# Editing a nanobody against chitobiose phosphorylase

The target is chitobiose phosphorylase from Gammaproteobacteria.

Target sequence: MILGVRPEMDGLIVDPCIPRDWPEFKVRRKFRGATYHIQVRNPNGVSKGVLEMRLNGDVIEGNKLPVRTQGEHQVEVILG

Starting nanobody, numbered sequentially along the chain: EVQLVESGGGLVQAGGSLRLSCVASGIDISSELMAWYRQPPGNERDWVATIVEKNTAYADSVKGRFTVSRDNAKNTLYLQMNSLEPEDTATYYCWDDEYDIWGQGTLVTVSS

Computed backbone of the complex, before any changes:
Amino acid sequence: MILGVRPEMDGLIVDPCIPRDWPEFKVRRKFRGATYHIQVRNPNGVSKGVLEMRLNGDVIEGNKLPVRTQGEHQVEVILG
Amino acid sequence: EVQLVESGGGLVQAGGSLRLSCVASGIDISSELMAWYRQPPGNERDWVATIVEKNTAYADSVKGRFTVSRDNAKNTLYLQMNSLEPEDTATYYCWDDEYDIWGQGTLVTVSS
């Protein structure tokens, strides 16, 4: 529930809902054969709302990761 | 094989305390996002508490009474439950986010 991960046919929604005073955390999440290393940062002290998400350094529009079927992927999530 | 095994449940009077354990095997829990859930009789499974790294979060109904923690040397997640109420009666489950895996549950019954 905290990470707010929701599978969809064309991707993986990441929509964290956390206490305002959590500054950051890291998790691994396996999905459809790929492993996502997700770092969530909360510089603005909010409980919810993805300001920016990056996949392997590239900015993603919105908060849905594209489908990957293998490998290790780096995900950065900034709440704000 | 990843496995979670809960223990420590039992019958306790209102106002009492219990400590639940969740022993993990096949994974190192030190870096995992893990949670406790509970399922009251005849009801759906409800979130109780989450721990990731040094961060913890609790459902409003248990704040101030329950504490989630872990002992990385024993690869064990704990839930310390104080000031128990009859409404806390449920089967308690531990859960691991990375593998989306649950333990078998441990029953806690709080009598008035």
């Amino acid at each position: 529930m905290i990470l707010g991960v929701r599978p969809e046919m064309d991707g993986l929604i990441v929509d964290p809902c956390i206490p305002r005073d959590w500054p950051e955390f890291k998790v691994r999440r396996k999905f459809r054969g790929a492993t996502y290393h997700i770092q969530v940062r909360n510089p603005n002290g909010v409980s919810k709302g993805v300001l920016e998400m990056r996949l392997n350094g590239d900015v993603i529009e919105g908060n849905k990761l594209p489908v990957r079927t293998q490998g290790e992927h780096q995900v950065e999530v900034i709440l704000g | 094989e990843v496995q979670l095994v809960e223990s420590g449940g039992g019958l306790v009077q209102a106002g009492g305390s219990l400590r639940l354990s969740c022993v993990a095997s096949g994974i190192d829990i030190s870096s995992e996002l893990m949670a406790w859930y509970r399922q009251p009789p005849g009801n759906e499974r409800d979130w109780v508490a989450t721990i990731v790294e040094k961060n913890t979060a609790y459902a409003d109904s248990v704040k101030g009474r329950f504490t989630v923690s872990r002992d990385n040397a024993k690869n064990t997640l704990y839930l310390q439950m104080n000031s128990l109420e009859p409404e806390d009666t449920a089967t308690y489950y531990c859960w691991d986010d990375e593998y989306d895996i649950w333990g078998q549950g441990t029953l806690v019954t709080v009598s008035s």

All structures and binding effects described here are computed predictions, not experimental measurements.

## 1. E98D

E98, in the nanobody's CDR3, lies against target R28 and K30 and forms a salt bridge with each. Shortening it to aspartate greatly reduces predicted binding, so the starting design remains the incumbent. The candidate has no reliable placement on the target. Since the charge is conserved, the likely problem is reach.

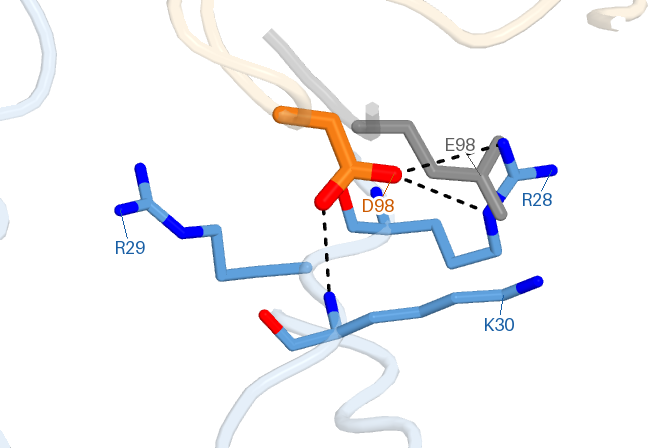
E98D beside target R28, R29 and K30, with the old side chain gray, the new one orange and target residues blue. The close-ups each come from a single predicted structure, whose polar contacts are dashed; the text counts only contacts that most of the models share.

## 2. T56I

T56 in CDR2 hydrogen-bonds through its backbone to target W22. With isoleucine here, predicted binding is improved, and T56I is carried forward.

I56 only grazes W22. Elsewhere, binder L33 picks up target L3, while binder E53 loses its hydrogen bond to the target K26 backbone. These small changes do not readily explain the gain.

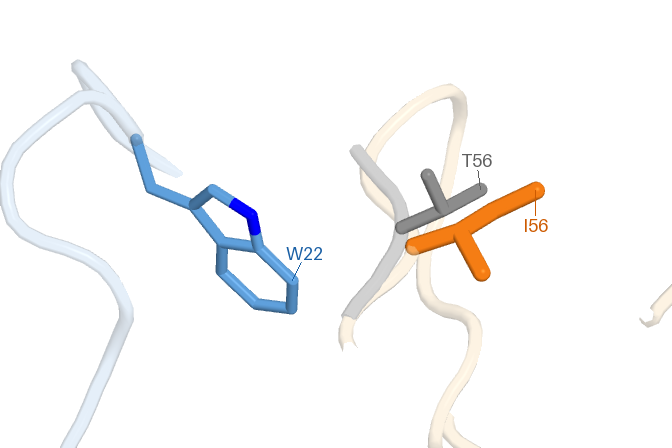
T56I next to target W22.

## 3. E53W

This candidate puts tryptophan in place of CDR2 E53, which rests on target F25. Predicted binding is reduced, and the incumbent stays.

W53 spreads over target E24, F25 and K26, and new contacts appear elsewhere, including a backbone hydrogen bond between binder S31 and target R28. However, binder L33, W47 and A57 let go of target V27, M1 and P19, respectively. Accommodating the indole probably costs more in hydrophobic packing than it returns.

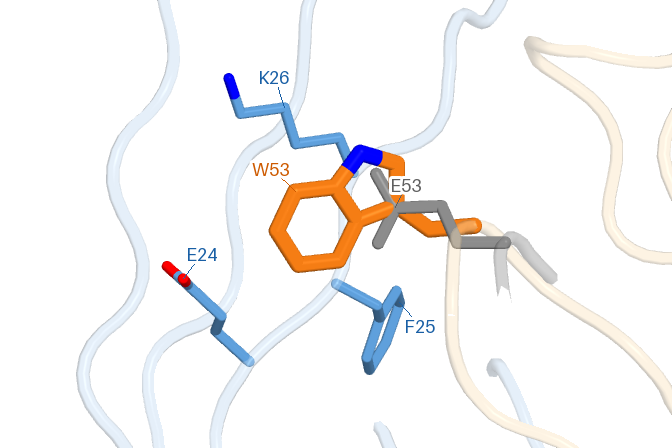
E53W with target E24, F25 and K26.

## 4. N55F

N55 in CDR2 touches target W22 and hydrogen-bonds to the backbone of target E24. Phenylalanine leaves predicted binding greatly reduced and is not kept. No dependable bound arrangement emerges. One possibility is that a wholly nonpolar side chain sits poorly beside the target's polar backbone here.

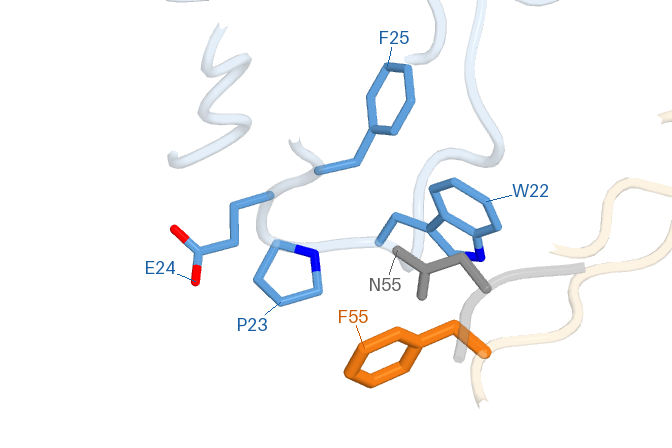
N55F with target W22 through F25.

## 5. E32Y

The edit replaces CDR1 E32, the salt-bridge partner of target R28, with tyrosine. Predicted binding is essentially unchanged, so the incumbent keeps its glutamate.

Y32 now lies against R28. Aromatic rings pair well with arginine, and this contact may roughly compensate for the lost ion pair.

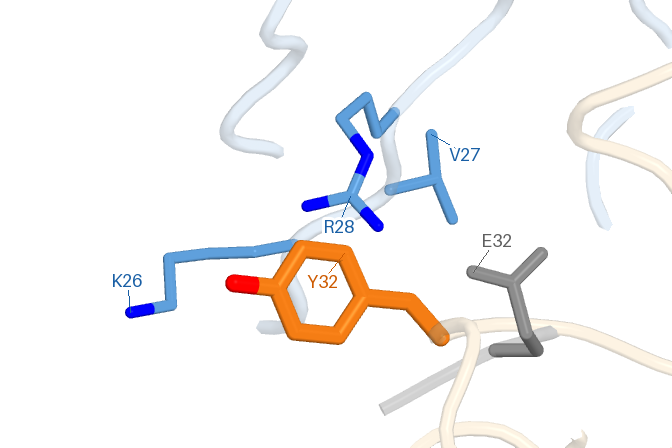
E32Y near target K26, V27 and R28.

## 6. Y99F

Y99 in CDR3 leans on target K30, and phenylalanine removes only its hydroxyl. The result is reduced predicted binding, and the edit is dropped.

F99 makes no lasting target contact. Its neighbor E98 also loses its packing, salt bridge and backbone hydrogen bond with K30, although binder E53 regains its bond to target K26. The hydroxyl seems to help hold this stretch of CDR3 against the lysine.

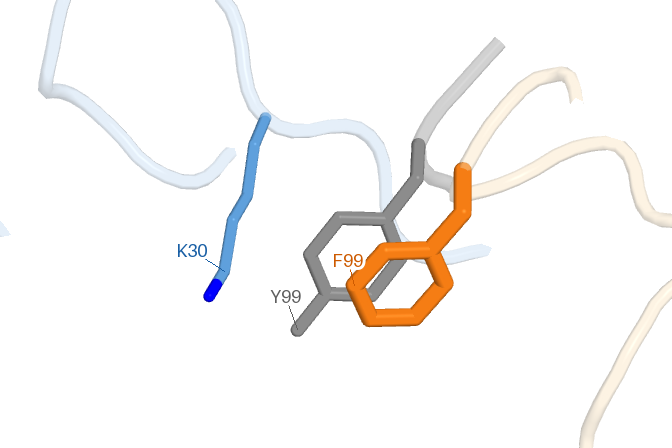
Y99F beside target K30.

## 7. L33Y

In the incumbent, CDR1 L33 nestles against target L3 and V27. When it becomes tyrosine, predicted binding is sharply reduced, so leucine stays. The complex cannot be modelled with confidence. A long, rigid ring with a polar tip is plausibly a poor match for this aliphatic patch.

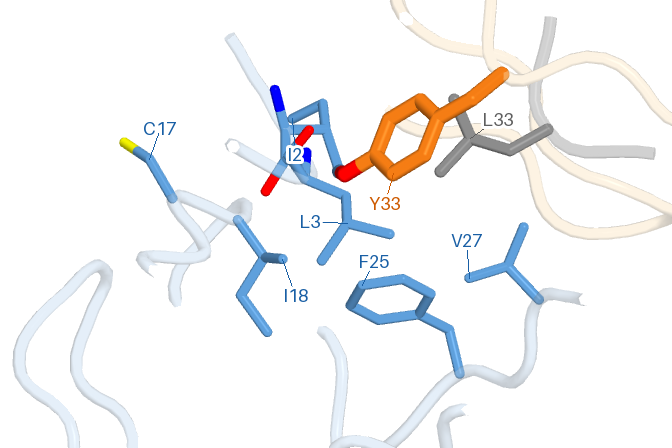
L33Y among target I2, L3, C17, I18, F25 and V27.

## 8. A57M

The methyl group of CDR2 A57 meets target P19 and W22, and this candidate extends it to methionine. Predicted binding is greatly reduced, leaving the incumbent in place. The nanobody's position becomes uncertain, perhaps because the two target rings leave little room for a longer side chain.

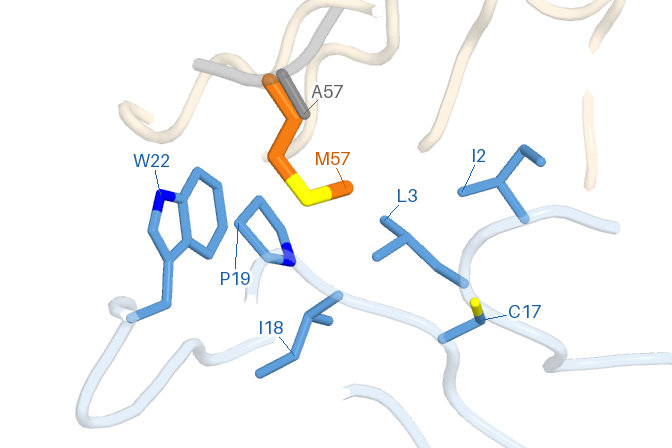
A57M among target I2, L3, C17, I18, P19 and W22.

## 9. N55Y

Binder N55, still touching target W22 and bonded to the target E24 backbone, now becomes tyrosine. This improves predicted binding, and N55Y joins T56I in the incumbent.

Y55 contacts target W22, P23 and F25, and binder E53 recovers its hydrogen bond to the target K26 backbone. Aromatic and proline rings make good partners for tyrosine, but phenylalanine offers the same ring and fares far worse. The hydroxyl therefore appears to matter, perhaps by keeping an exposed edge solvated, though the contacts show no partner for it.

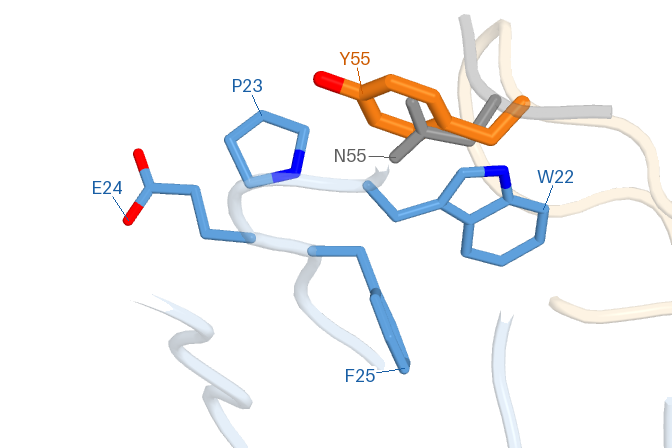
N55Y alongside target W22, P23, E24 and F25.

## 10. D97A

D97 in CDR3 holds target R29 through a salt bridge and a hydrogen bond from its own backbone. Alanine removes the carboxylate. Predicted binding is improved, and the incumbent now carries T56I, N55Y and D97A.

A97 merely brushes target V27, R28 and R29, so its contacts do not account for the gain. The aspartate may have cost more to desolvate than it repaid, or crowded an already acidic loop with charge.

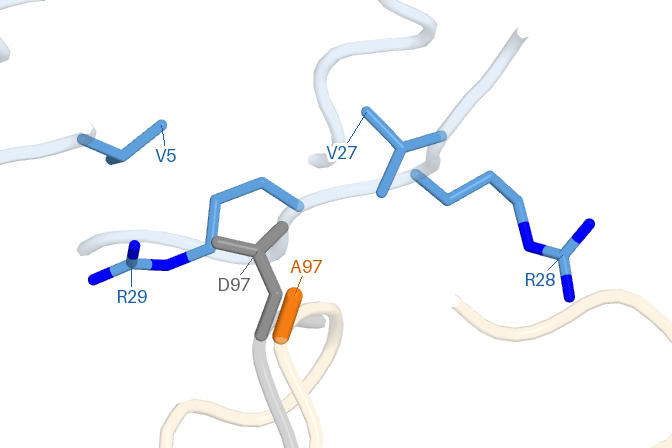
D97A with target V5, V27, R28 and R29.

## 11. E98D

The aspartate edit is repeated on the present incumbent, where E98 packs and forms salt bridges with target R28 and K30 and shares a backbone-to-backbone hydrogen bond with K30. Again predicted binding is greatly reduced, and glutamate stays.

D98 keeps its hold on R28 and still bonds to the K30 backbone, but the packing and salt bridge with K30 are gone. This supports the idea that glutamate's extra methylene lets it serve both basic side chains.

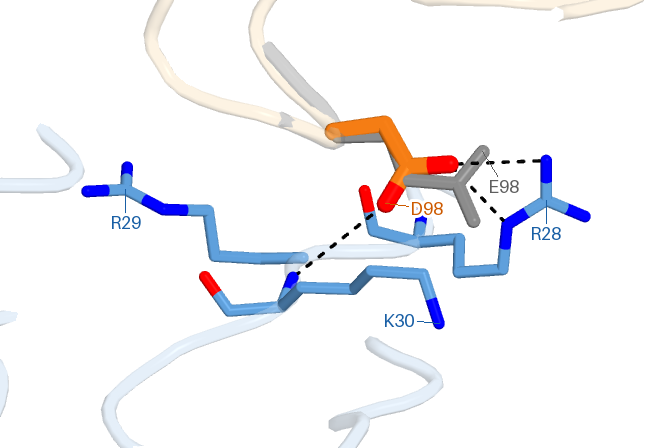
E98D with target R28, R29 and K30.

## 12. Y99W

Tryptophan replaces binder Y99, the ring resting on target K30. Predicted binding is strongly reduced, and the candidate is set aside. It yields no trustworthy complex. Taken with Y99F, this suggests that aromatic character is not enough and that the site prefers tyrosine's shape and hydroxyl.

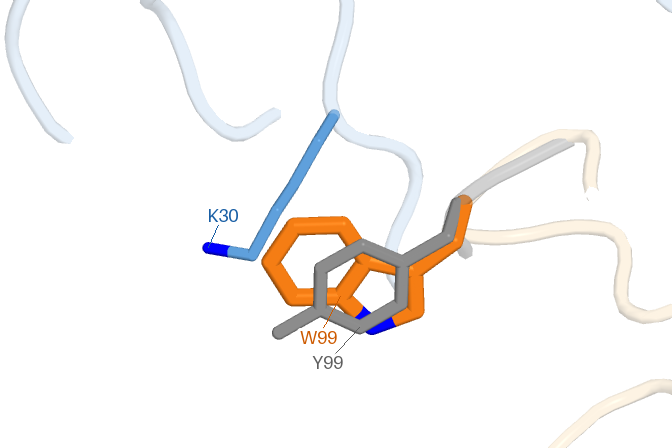
Y99W laid onto the earlier design's pose, beside target K30.

## 13. T50Y

T50 in CDR2 sits against target I2. Enlarging it to tyrosine greatly reduces predicted binding, so threonine is retained.

Y50 reaches target I2, L3 and W22, but the nanobody shifts. Binder L33 trades target V27 for W22 and F25, binder V52 trades target F25 for P23, and binder E32 loses its salt bridge with target R28. The ring apparently makes its new contacts by pushing the rest of the interface out of register.

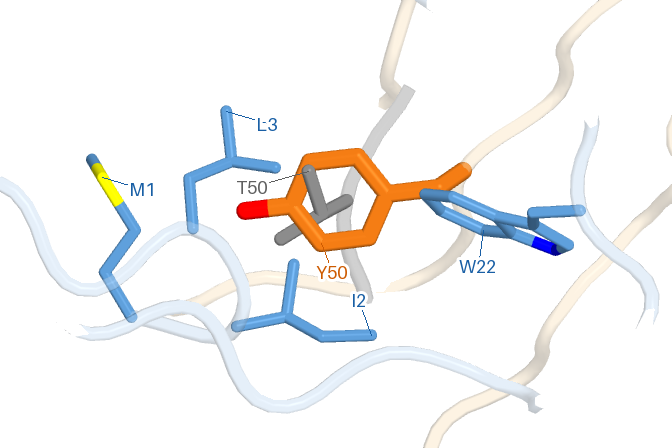
T50Y with target M1, I2, L3 and W22.

## 14. Y55L

The incumbent's Y55 lies on target W22 and P23, and this edit makes it leucine. Predicted binding is much reduced, and tyrosine stays. No convincing binding mode is found. Leucine offers neither a flat ring nor a polar tip, which probably work together here.

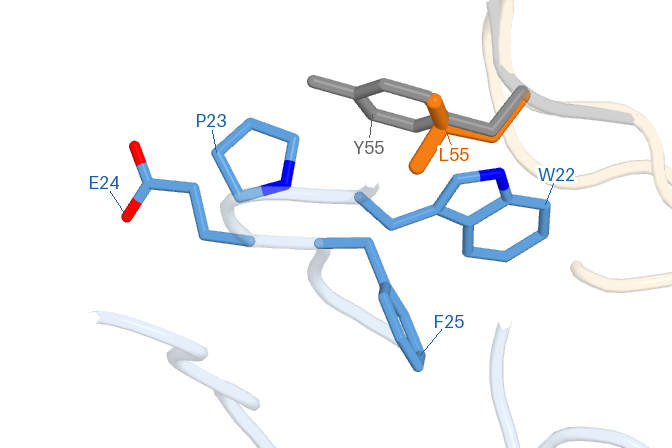
Y55L overlaid on the earlier design's pose, with target W22 through F25.

## 15. Y55W

The same tyrosine, over target W22 and P23, is exchanged for tryptophan. The incumbent holds, as predicted binding is greatly reduced. How the candidate would sit is unresolved. The indole is aromatic and can donate a hydrogen bond, but it is broader and places its polar group differently, so it likely cannot mimic tyrosine.

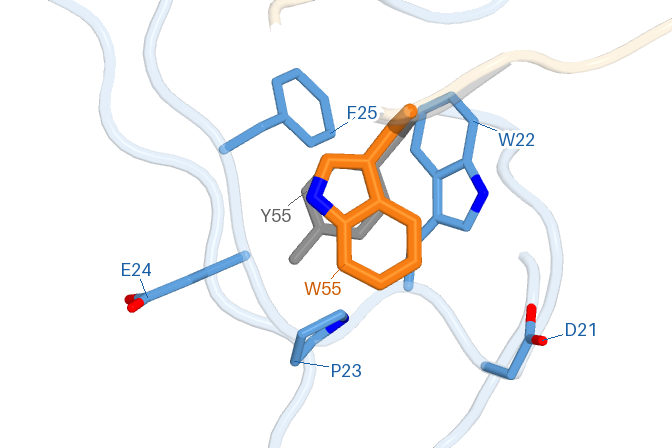
Y55W placed on the earlier design's pose, with target D21 through F25.

## 16. L33K

Binder L33, whose partner is now target V27, is changed to lysine. Predicted binding is heavily reduced, and the edit is discarded. The prediction settles on no clear complex. Burying a charge against valine would be costly, and together with L33Y this points to a need for a compact nonpolar side chain.

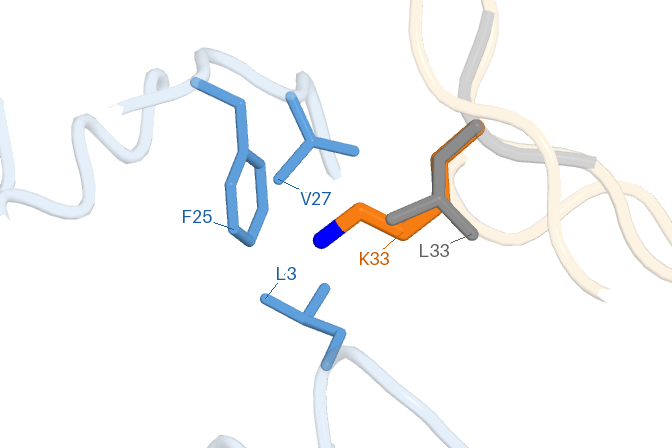
L33K laid onto the earlier design's pose, with target L3, F25 and V27.

## 17. E98W

Here tryptophan takes the place of binder E98, which bridges target R28 and K30. Predicted binding is greatly reduced, so E98 remains. The candidate cannot be placed reliably. An indole can stack on basic side chains, but that seems no substitute for a carboxylate that reaches both.

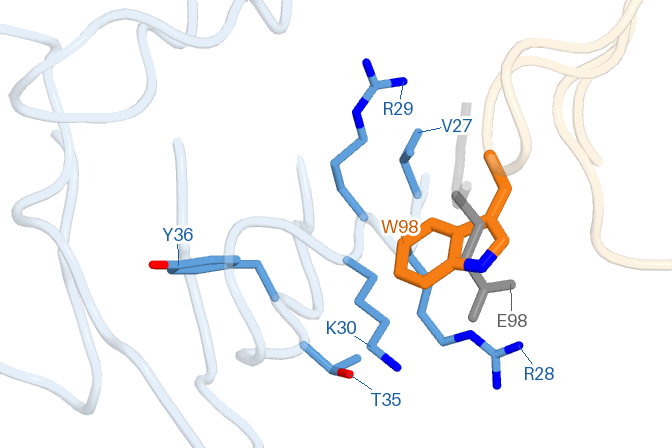
E98W among target V27 through K30, T35 and Y36.

## 18. V52Y

V52 in CDR2 fits against target W22 and F25. With tyrosine in its place, predicted binding is sharply reduced, and valine is kept. There is no well-defined bound structure. Most likely the two target rings accommodate a small branched side chain but leave no space for a third ring.

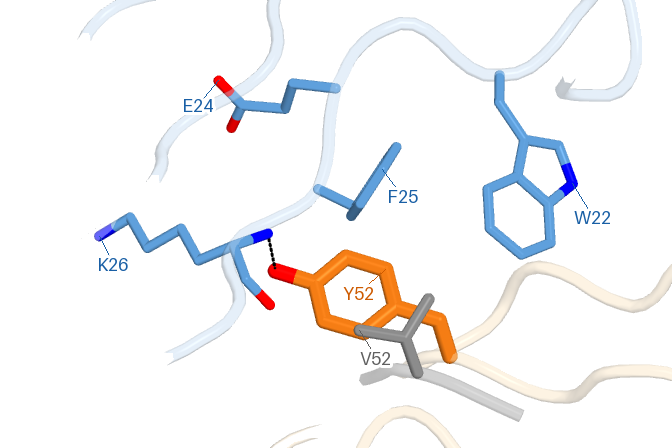
V52Y with target W22, E24, F25 and K26.

## The final design and what the target wants

The best design is candidate 10, carrying T56I, N55Y and D97A. Its predicted binding is greatly improved over the start, and its interface is modelled with confidence.

Final sequence: EVQLVESGGGLVQAGGSLRLSCVASGIDISSELMAWYRQPPGNERDWVATIVEKYIAYADSVKGRFTVSRDNAKNTLYLQMNSLEPEDTATYYCWDAEYDIWGQGTLVTVSS

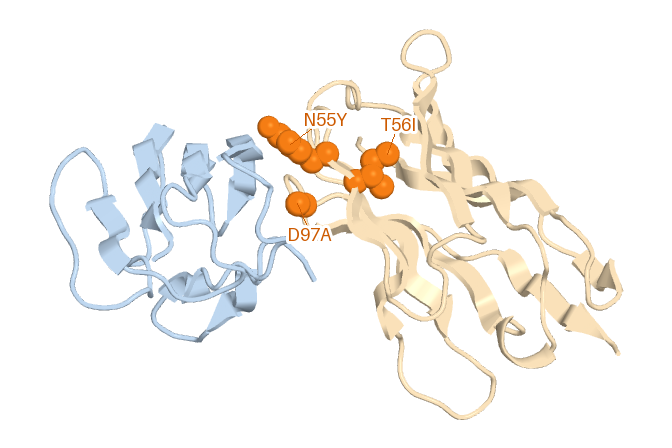
The final complex, with the target pale blue, the binder pale orange and the side chains changed by T56I, N55Y and D97A as orange spheres.

On the target's hydrophobic surface, the predictions favor compact binder side chains: L33 on V27, T50 on I2, V52 on W22 and F25, and A57 on P19 and W22. Framework W47 adds packing on target M1 and I2, while binder E53 engages target F25 and the K26 backbone. At binder position 55, over target W22 and P23, tyrosine is preferred to every alternative tried. Isoleucine is favored over threonine at 56 despite little direct contact.

Along the target's basic strand, the predictions favor a full-length glutamate at binder 98 to span R28 and K30, supported by tyrosine at 99. Other acids are more negotiable. Position 32 accepts tyrosine, and 97 does better as alanine, with binder D100 supplying a salt bridge to target R29 in the final model.

The predictions argue against added bulk at binder 33, 50, 52, 53 and 57, a positive charge at 33, and even conservative swaps at 55, 98 and 99. They favor preserving the fit of the whole interface over adding contacts at a single residue.